# Design review: an antibody Fv against head decoration protein D

## The starting design and how it sat

The target was head decoration protein D: MKTEFSVLNISAGSEPLPTMTGHIAAGQGQLAARTPLMLGADASAGKLVKWDGTAGTAVTMTVGAVDATTAKTAPVHKSGCINAAAVAWPETVLTMEAKRAGFLGSPISIEEVK

The starting Fv paired heavy-chain (HC) and light-chain (LC) variable domains: VH: QVQLQESGPGLVKPSETLSLTCTVSGFSLSNYQSHWVRQAPGKGLEWLGVIFLRGNTLYNTPFTSRLTISVDTSKNQFSLKLSSVTAADTAVYYCARMERAGFDHWGQGTLVTVSS VL: EIVLTQSPDFQSVTPKEKVTITCRASQSVGTLLHWYQQKPDQSPKLLIKHVSTLQSGIPSRFSGSGSGTDFTLTINSLEAEDAATYYCQQDKSFPLTFGQGTKLEIK

The two are predicted to dock like this:
């Protein structure tokens, strides 16, 4: 959109959004800013992979865009309340219930900004 | 070898608290979600709840007032307490783990009968 | 809550035949659907994860397909040991839910 009347706020709470270094597995492709991530298994154990939509398994998200065609270290969100509208959700995750459910096991919460 | 095993009393009186322990080996509870599922005799599977890696819990709606799930990682155990039981709570109780999707390992199950 | 409805509830089948079991979700679960086998007096066993990914040690006669709301478990050339109850399960949203089960018996 070329009408610039407002800027999307990534925070949905009053607290700052702390970050940390994330270790993202190879083979994830191009990751947009605020792409939800989950823990990897098998060859990706100990690393982050793209969240697949499974309830309770999202642990963090990218801060900015990341090219994870090869393994990368990049900033990820450590905790905080994040505006659902700012997140690059998997295309199969459509409802606020599913969005909140993804992060229920993590220090991140997901809310709508009013 | 990944193993989960339920233990606890097989007979519980109505209005009392059902208490079960799942003892695990071959993996760390800090790396997997810990779930409880039950199955009434001759019936299907019913998910009861989960304790997440951070120690917070989520319970299926009918059980929110009666169910407590807890974990003791130093003992490789997590537990279920279900208060105010009735005959409707008679079932085989399973503990199960989830890494990212699906319950890949289950305990053998323990039958709990609620009867006077 | 996402309701999973399996069909049929029960089927008596002849060995070597192809068996198809369906699972329908009340709302889309994408590919977050899994299949379990439960033999009498045993705990459930994960057969297929994410619609079609066969788990280690599961015979190749088992396969899965579908997406969204309609899913199928197929047993190509049924064997006597496949007599069991089969469940679908979704983990897209809480509460996690199972289908009501499909019992297969050998004729």
């Amino acid at each position: 959109m070329k009408t610039e009347f407002s800027v999307l706020n990534i925070s949905a709470g009053s607290e700052p959004l702390p970050t940390m270094t994330g270790h993202i597995a190879a083979g994830q492709g191009q990751l947009a800013a605020r792409t939800p991530l989950m823990l990897g298994a098998d060859a990706s154990a100990g690393k982050l992979v793209k969240w697949d939509g499974t309830a309770g398994t999202a642990v963090t998200m990218t801060v900015g865009a990341v090219d994870a065609t090869t393994a990368k270290t990049a900033p990820v969100h450590k905790s905080g309340c994040i505006n659902a509208a700012a997140v690059a959700w998997p295309e199969t995750v459509l409802t606020m219930e599913a969005k909140r459910a993804g992060f229920l096991g993590s220090p991140i919460s997901i809310e709508e900004v009013k | 070898q990944v193993q989960l095993q339920e233990s606890g009393p097989g007979l519980v009186k109505p209005s009392e608290t059902l208490s079960l322990t799942c003892t695990v080996s071959g993996f760390s509870l800090s790396n997997y979600q810990s779930h409880w599922v039950r199955q009434a005799p001759g019936k299907g599977l019913e998910w009861l709840g989960v304790i997440f890696l951070r120690g917070n819990t989520l319970y299926n709606t009918p059980f929110t007032s009666r169910l407590t799930i807890s974990v003791d990682t130093s003992k490789n155990q997590f537990s279920l307490k279900l208060s105010s039981v009735t005959a409707a709570d008679t079932a085989v109780y399973y503990c199960a783990r989830m890494e990212r999707a699906g319950f890949d390992h289950w305990g053998q199950g323990t039958l709990v009968t609620v009867s006077s | 809550e996402i309701v999973l409805t399996q069909s049929p509830d029960f089927q008596s089948v002849t060995p070597k035949e192809k068996v198809t079991i369906t699972c329908r979700a009340s709302q889309s679960v994408g590919t977050l659907l899994h299949w379990y086998q439960q033999k009498p007096d045993q705990s459930p066993k994960l057969l297929i994860k994410h619609v079609s990914t066969l788990q280690s040690g599961i015979p190749s006669r088992f396969s899965g397909s579908g997406s969204g709301t309609d899913f199928t478990l197929t047993i190509n050339s049924l064997e006597a040991e496949d007599a069991a109850t089969y469940y679908c399960q979704q983990d897209k949203s809480f509460p996690l839910t199972f289908g009501q089960g499909t019992k297969l018996e050998i004729k």

All structures and binding effects described here were computed, and none was measured. Numbering runs sequentially along each chain, not by an antibody scheme.

The Fv sat over three stretches of the target. At the first loop, LC His50 hydrogen-bonded to target Asp52, LC Leu32 lay along target Asp52 to Thr54, and LC Asp91 and HC Gln33 bonded to the backbone of target Ala55 and Gly56, respectively. CDR-H2 covered target Leu104 to Pro107, with HC Asn56 bonding to the Leu104 backbone. HC Phe52 and LC Phe94 bridged these two stretches, while CDR-H3 reached the third, around target Met38 and Ala41.

## Around the target's Asp52 to Thr57 loop

The first mutant carried LC F94L in CDR-L3, where phenylalanine had rested against target Ala55, Gly56 and Leu104. Its predicted binding trailed far behind that of the running best, then the starting design. No reliable pose emerged, so the leucine's contacts could not be assigned. The broad ring probably filled the space between the two target stretches in a way leucine could not.

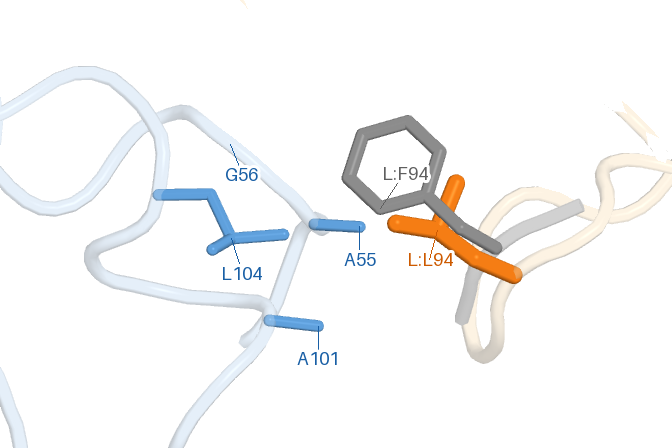
LC F94L beside target Ala55, Gly56, Ala101 and Leu104, with the old side chain gray, the new one orange and target residues blue. The close-ups each come from a single predicted structure, whose polar contacts are dashed; the text follows the consensus of the predictions, so the two can differ.

HC Q33N shortened the CDR-H1 amide that bonded to the backbone of target Gly56. With this substitution, modelled binding rose, and the mutant became the running best. Asparagine kept the bond, and HC Ala101 gained contact with target Thr54. The shorter side chain may have allowed closer seating with less flexibility to lose on binding.

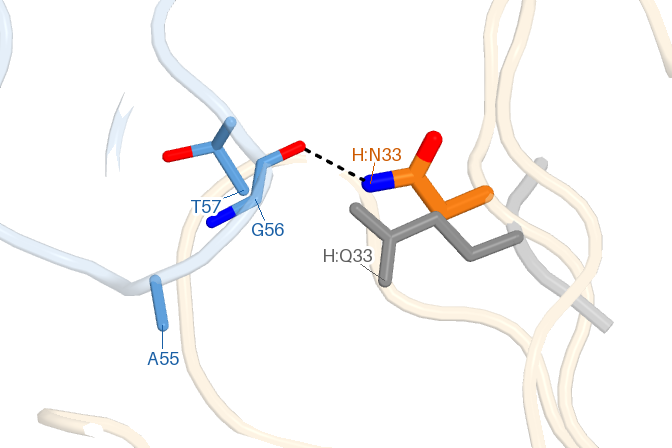
HC Q33N beside target Ala55, Gly56 and Thr57.

LC L32Y replaced the CDR-L1 leucine lying against target Gly53 and Thr54. The mutant was expected to bind far less avidly than the running best. Tyrosine kept those contacts and added packing and hydrogen bonds at target Asp52 and Thr92, but HC Arg54 lost contact with target Gly105. Accommodating the ring may have disturbed the fit elsewhere, though the contacts hardly explained so large a drop.

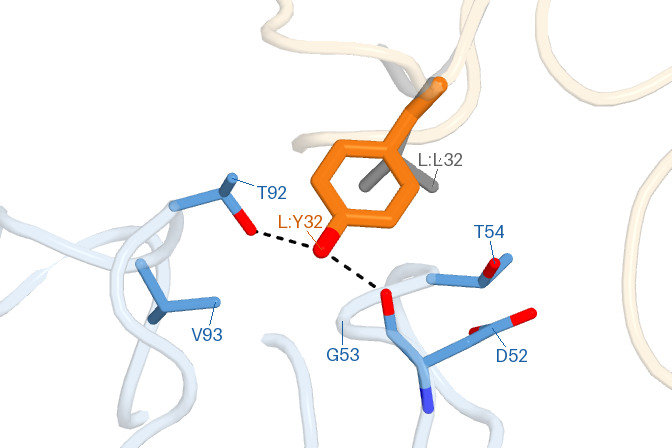
LC L32Y with target Asp52, Gly53, Thr54, Thr92 and Val93.

## The heavy chain at target Met38 and Gly56

HC R100G removed the CDR-H3 side chain that lay across target Met38, Gly40 and Ala41. With glycine in place, the target was predicted to be engaged far worse than by the running best. The mutant could not be placed on the target with confidence. Arginine's long side chain likely supplied important packing, and glycine may also have loosened the loop.

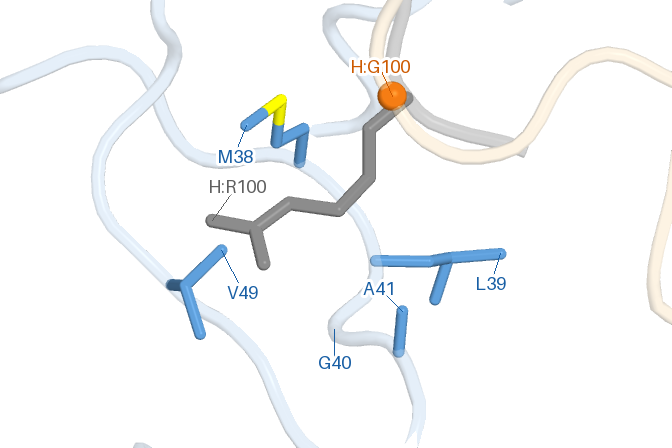
HC R100G, overlaid on the earlier design's pose, near target Met38 to Ala41 and Val49.

HC N33L exchanged the amide bonded to the target's Gly56 backbone for a nonpolar group of similar size. Next to the running best, this mutant bound worse in the model. Leucine only grazed target Gly56 and Thr57, and HC Arg54 came away from target Gly105. The position appeared to need a hydrogen-bonding side chain, so asparagine stayed.

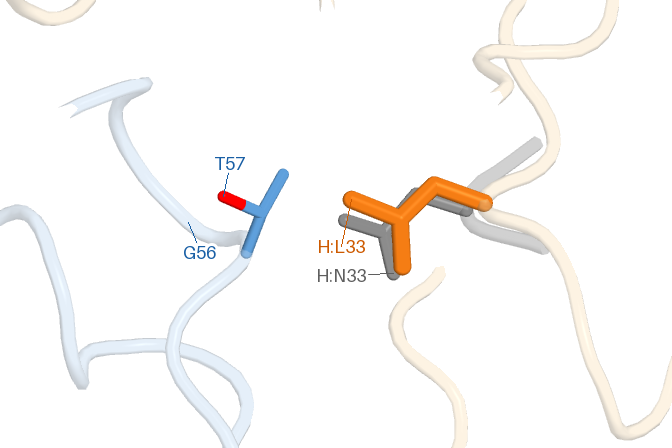
HC N33L beside target Gly56 and Thr57.

## The edges of the interface

LC S93L enlarged a CDR-L3 residue that had only brushed target Ala55. Benchmarked against the running best, the mutant ranked higher for predicted binding, and the substitution was carried forward with HC Q33N. Leucine reached Glu97 and Ala98 on a target helix. It probably extended the interface by covering the alanine methyl and the nonpolar stem of the glutamate.

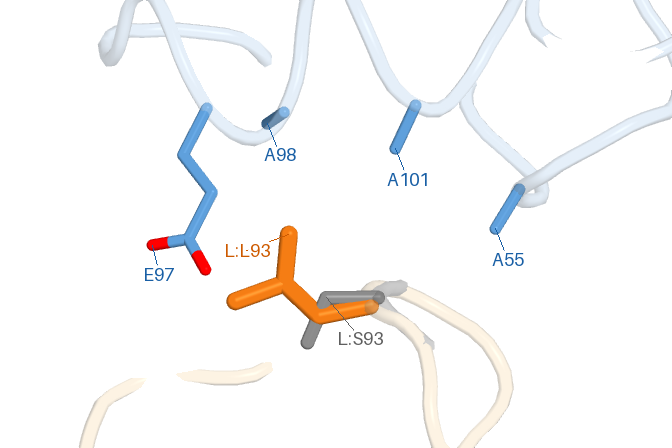
LC S93L with target Ala55, Glu97, Ala98 and Ala101.

HC N31K put a positive charge in CDR-H1, where asparagine made glancing contact with target Leu39. Computed binding resembled that of the running best, which was retained. Lysine touched the same residue just as lightly, suggesting a peripheral position.

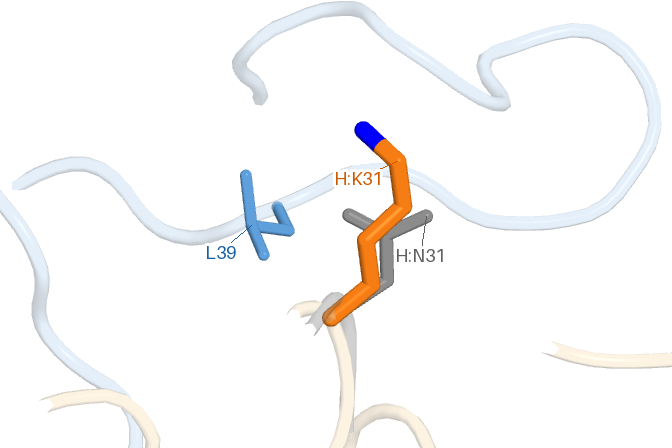
HC N31K near target Leu39.

LC L93N placed a polar amide where leucine met target Glu97 and Ala98. Predicted binding dropped relative to the running best. Asparagine held on to target Glu97 but no longer packed against Ala98. Like the original serine, it presumably offered this helix too little nonpolar surface.

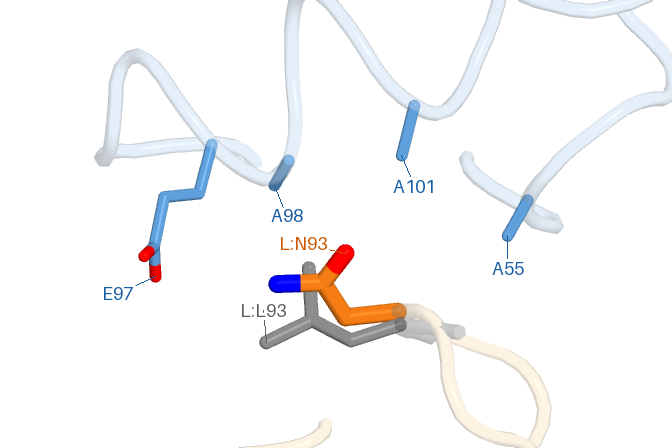
LC L93N with target Ala55, Glu97, Ala98 and Ala101.

## The CDR-H3 and CDR-H2 contacts

HC R100N substituted a short, neutral side chain for an arginine that packed against target Met38 and Ala41 and bonded through its backbone to target Thr54. The mutant was expected to bind much less avidly than the running best. Asparagine found no stable contact, the pose shifted, and HC Arg54 and HC Ala101 lost target Pro107 and Thr54, respectively. Together with the glycine result, this suggested that arginine's reach helped position the whole Fv.

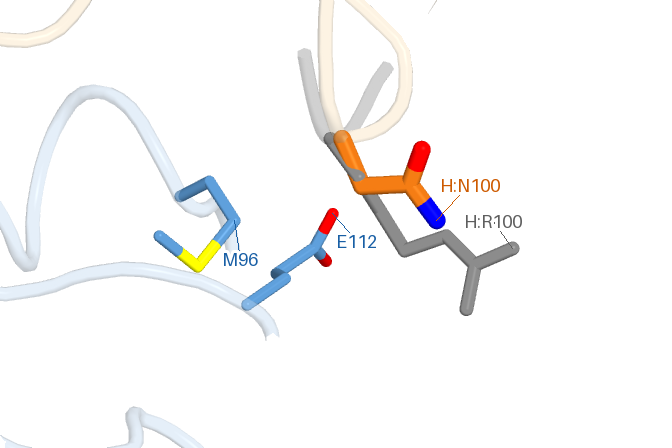
HC R100N, with the earlier binder overlaid on the mutant's pose, near target Met96 and Glu112.

HC R54K kept the charge of a CDR-H2 arginine that ran along target Gly105, Ser106 and Pro107 and bonded to the Ser106 backbone. With lysine in place, the modelled target was engaged worse than by the running best. Only the contact with target Gly105 remained. The lost contacts were not necessarily the cause, since lysine's more concentrated charge may itself have suited this uncharged loop poorly.

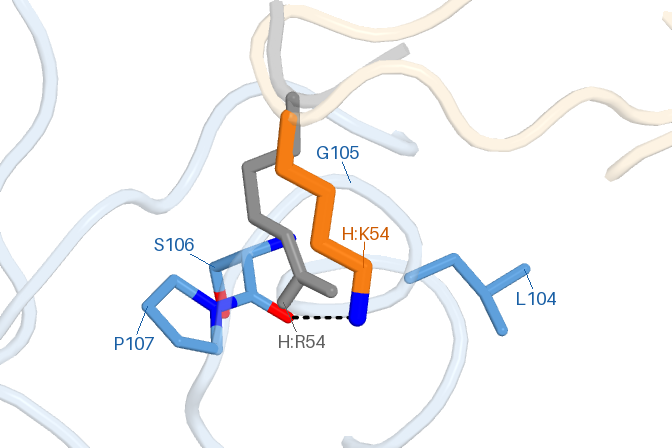
HC R54K along target Leu104 to Pro107.

HC M98Q changed a CDR-H3 methionine that skimmed target Thr54 and Thr57. Next to the running best, the mutant was predicted to bind better, and it took over that role. Glutamine lightly touched the same threonines and also target Ala55. An amide may have suited these polar surroundings or steadied CDR-H3, but such faint contacts did not settle the reason.

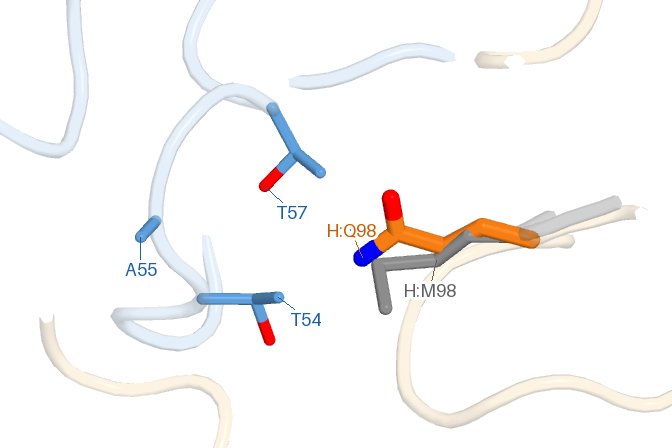
HC M98Q near target Thr54, Ala55 and Thr57.

HC F52Y added a hydroxyl to the CDR-H2 ring seated on target Gly56, Leu104 and Gly105. Benchmarked against the running best, the mutant ranked far lower for computed binding. Tyrosine met the same residues, but HC Arg54 lost its hydrogen bond to the target's Gly105 backbone. The site probably lacked either room or a polar partner for the hydroxyl.

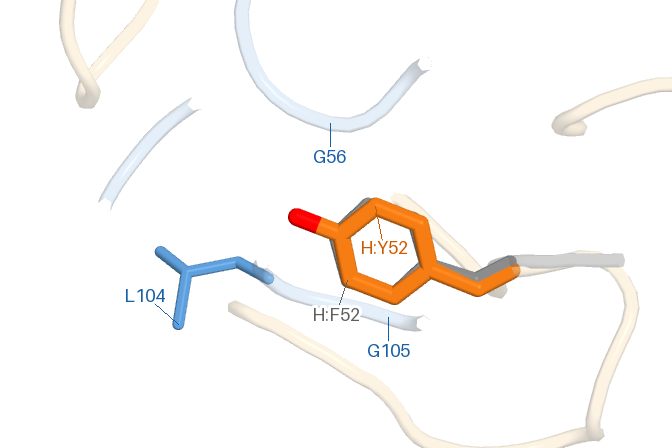
HC F52Y with target Gly56, Leu104 and Gly105.

HC A101G removed the CDR-H3 methyl that rested on target Thr54. Predicted binding was similar to that of the running best, and alanine was kept. Glycine scarcely reached the threonine, so that small contact apparently contributed little.

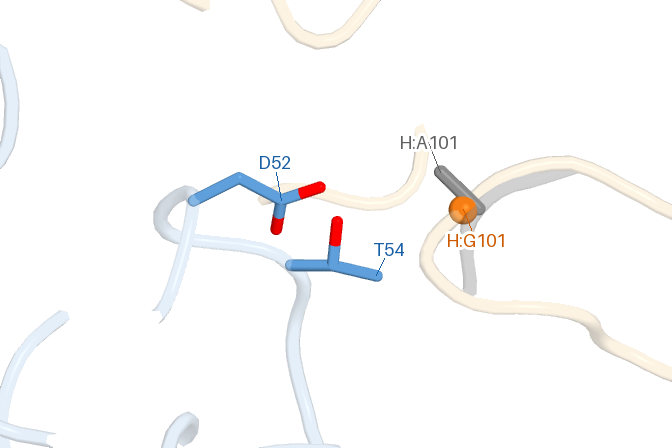
HC A101G beside target Asp52 and Thr54.

HC R54V put a short, branched side chain in place of the arginine, which covered target Gly105 to Pro107 and at this stage bonded to the Gly105 backbone. Modelled binding stayed about level, and the running best was unchanged. Valine, like lysine, contacted only target Gly105. Arginine's extra contacts thus seemed dispensable, and valine may have avoided a cost that lysine paid for partly burying its charge.

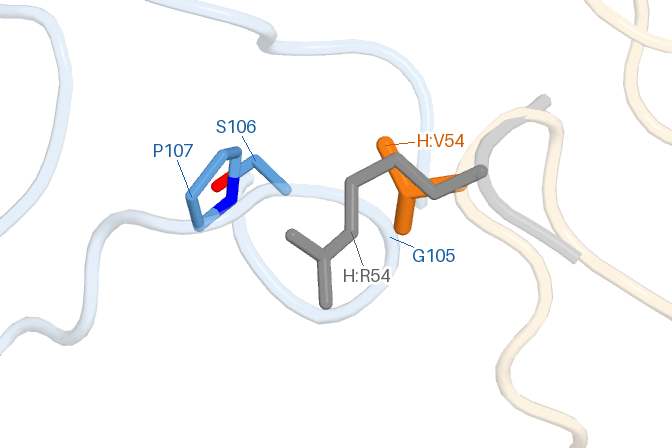
HC R54V along target Gly105, Ser106 and Pro107.

## Around target Leu39 and Leu104

HC N31L offered a hydrophobic side chain where asparagine brushed target Leu39. The mutant was expected to bind about as the running best did, and was not carried forward. Leucine's contact was equally slight. With amide, charged and nonpolar residues all faring alike, the position probably lay too far out to matter.

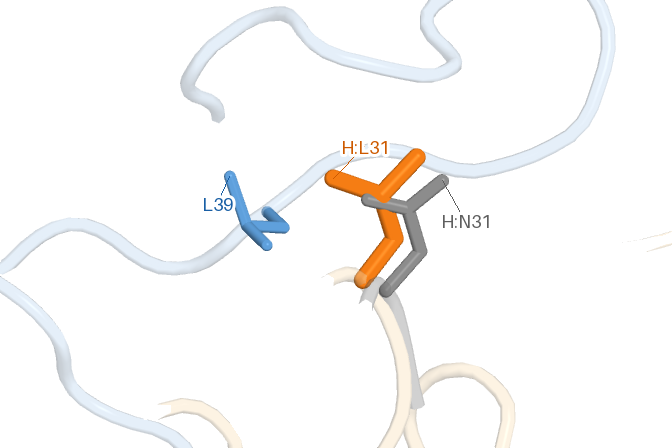
HC N31L near target Leu39.

HC F52S took away the ring spanning target Gly56, Leu104 and Gly105. With serine in place, predicted engagement was far worse than for the running best. Serine only grazed target Gly105. HC Asn56 moved its hydrogen bond from the backbone of target Leu104 to that of Gly105, HC Leu58 settled against target Leu104, and HC Arg54 lost its bond to target Gly105 and its contact with Ser106. This rearrangement apparently could not replace the ring's packing.

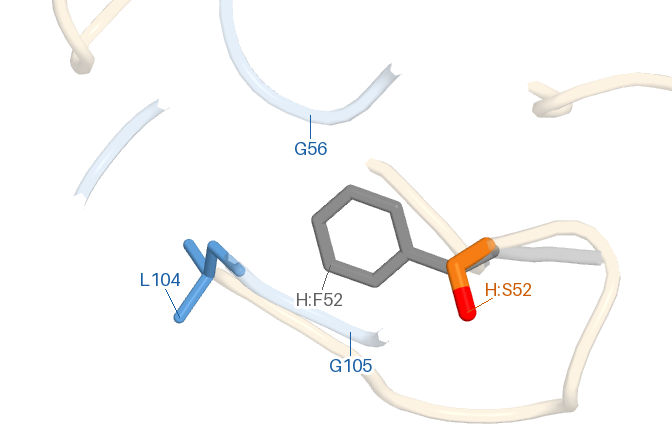
HC F52S with target Gly56, Leu104 and Gly105.

HC E99R reversed the charge of a CDR-H3 glutamate that touched target Ala41 and lay close to the similarly charged target Asp42. Next to the running best, the mutant bound about equally well in the model, and glutamate stayed. Arginine packed against target Leu39 and bonded to the Gly40 backbone, while HC Arg54 lost its bond to target Gly105. Any relief of repulsion may have been offset, or been small because water screened the charges.

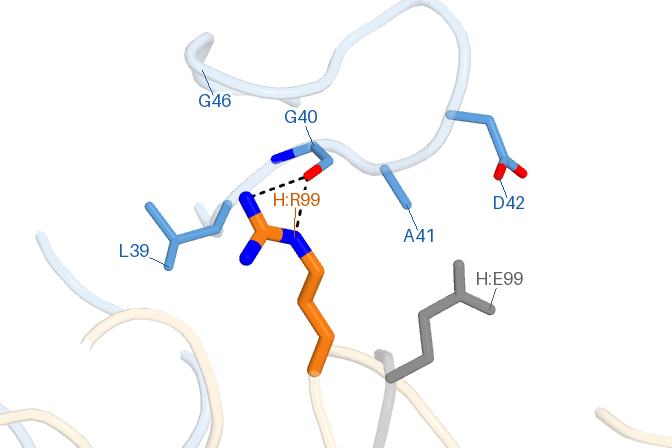
HC E99R near target Leu39 to Asp42 and Gly46.

## The whole interface

The best design overall combined HC Q33N, HC M98Q and LC S93L: VH: QVQLQESGPGLVKPSETLSLTCTVSGFSLSNYNSHWVRQAPGKGLEWLGVIFLRGNTLYNTPFTSRLTISVDTSKNQFSLKLSSVTAADTAVYYCARQERAGFDHWGQGTLVTVSS VL: EIVLTQSPDFQSVTPKEKVTITCRASQSVGTLLHWYQQKPDQSPKLLIKHVSTLQSGIPSRFSGSGSGTDFTLTINSLEAEDAATYYCQQDKLFPLTFGQGTKLEIK

Its predicted binding was far better than that of the starting design, and its interface was modelled with confidence.

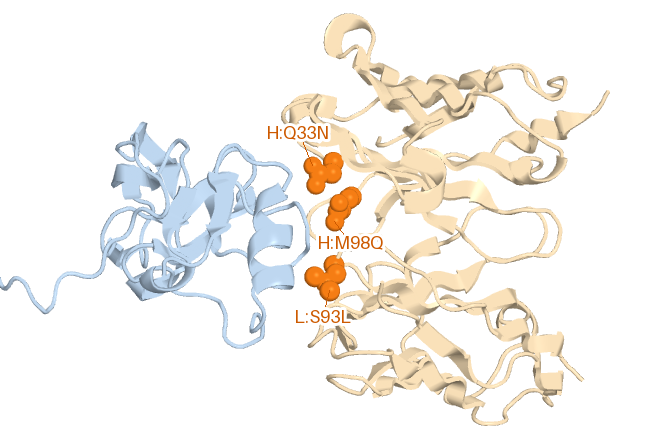
The final complex, with the target pale blue, the binder pale orange and the side chains that differ from the start as orange spheres.

The predictions favored a binder that bridged target Gly56 and Leu104 with phenylalanines at HC 52 and LC 94, and reached target Met38 and Ala41 with arginine at HC 100. Every replacement tried at these positions carried a large predicted penalty. Around them, the preferred residues were a short amide at HC 33 to bond to the target's Gly56 backbone, a nonpolar leucine at LC 93 against target Glu97 and Ala98, and glutamine over methionine at HC 98. HC Asn56, LC His50 and LC Asp91 supplied further hydrogen bonds but were never varied.

HC 31, 99 and 101 tolerated the substitutions tried without gaining from them, and HC 54 accepted valine but fared worse with lysine. The predictions argued against shrinking the bridging rings or HC Arg100, adding a hydroxyl at HC 52, placing leucine at HC 33 or a small polar residue at LC 93, and enlarging LC Leu32 to tyrosine, despite the extra contacts it made.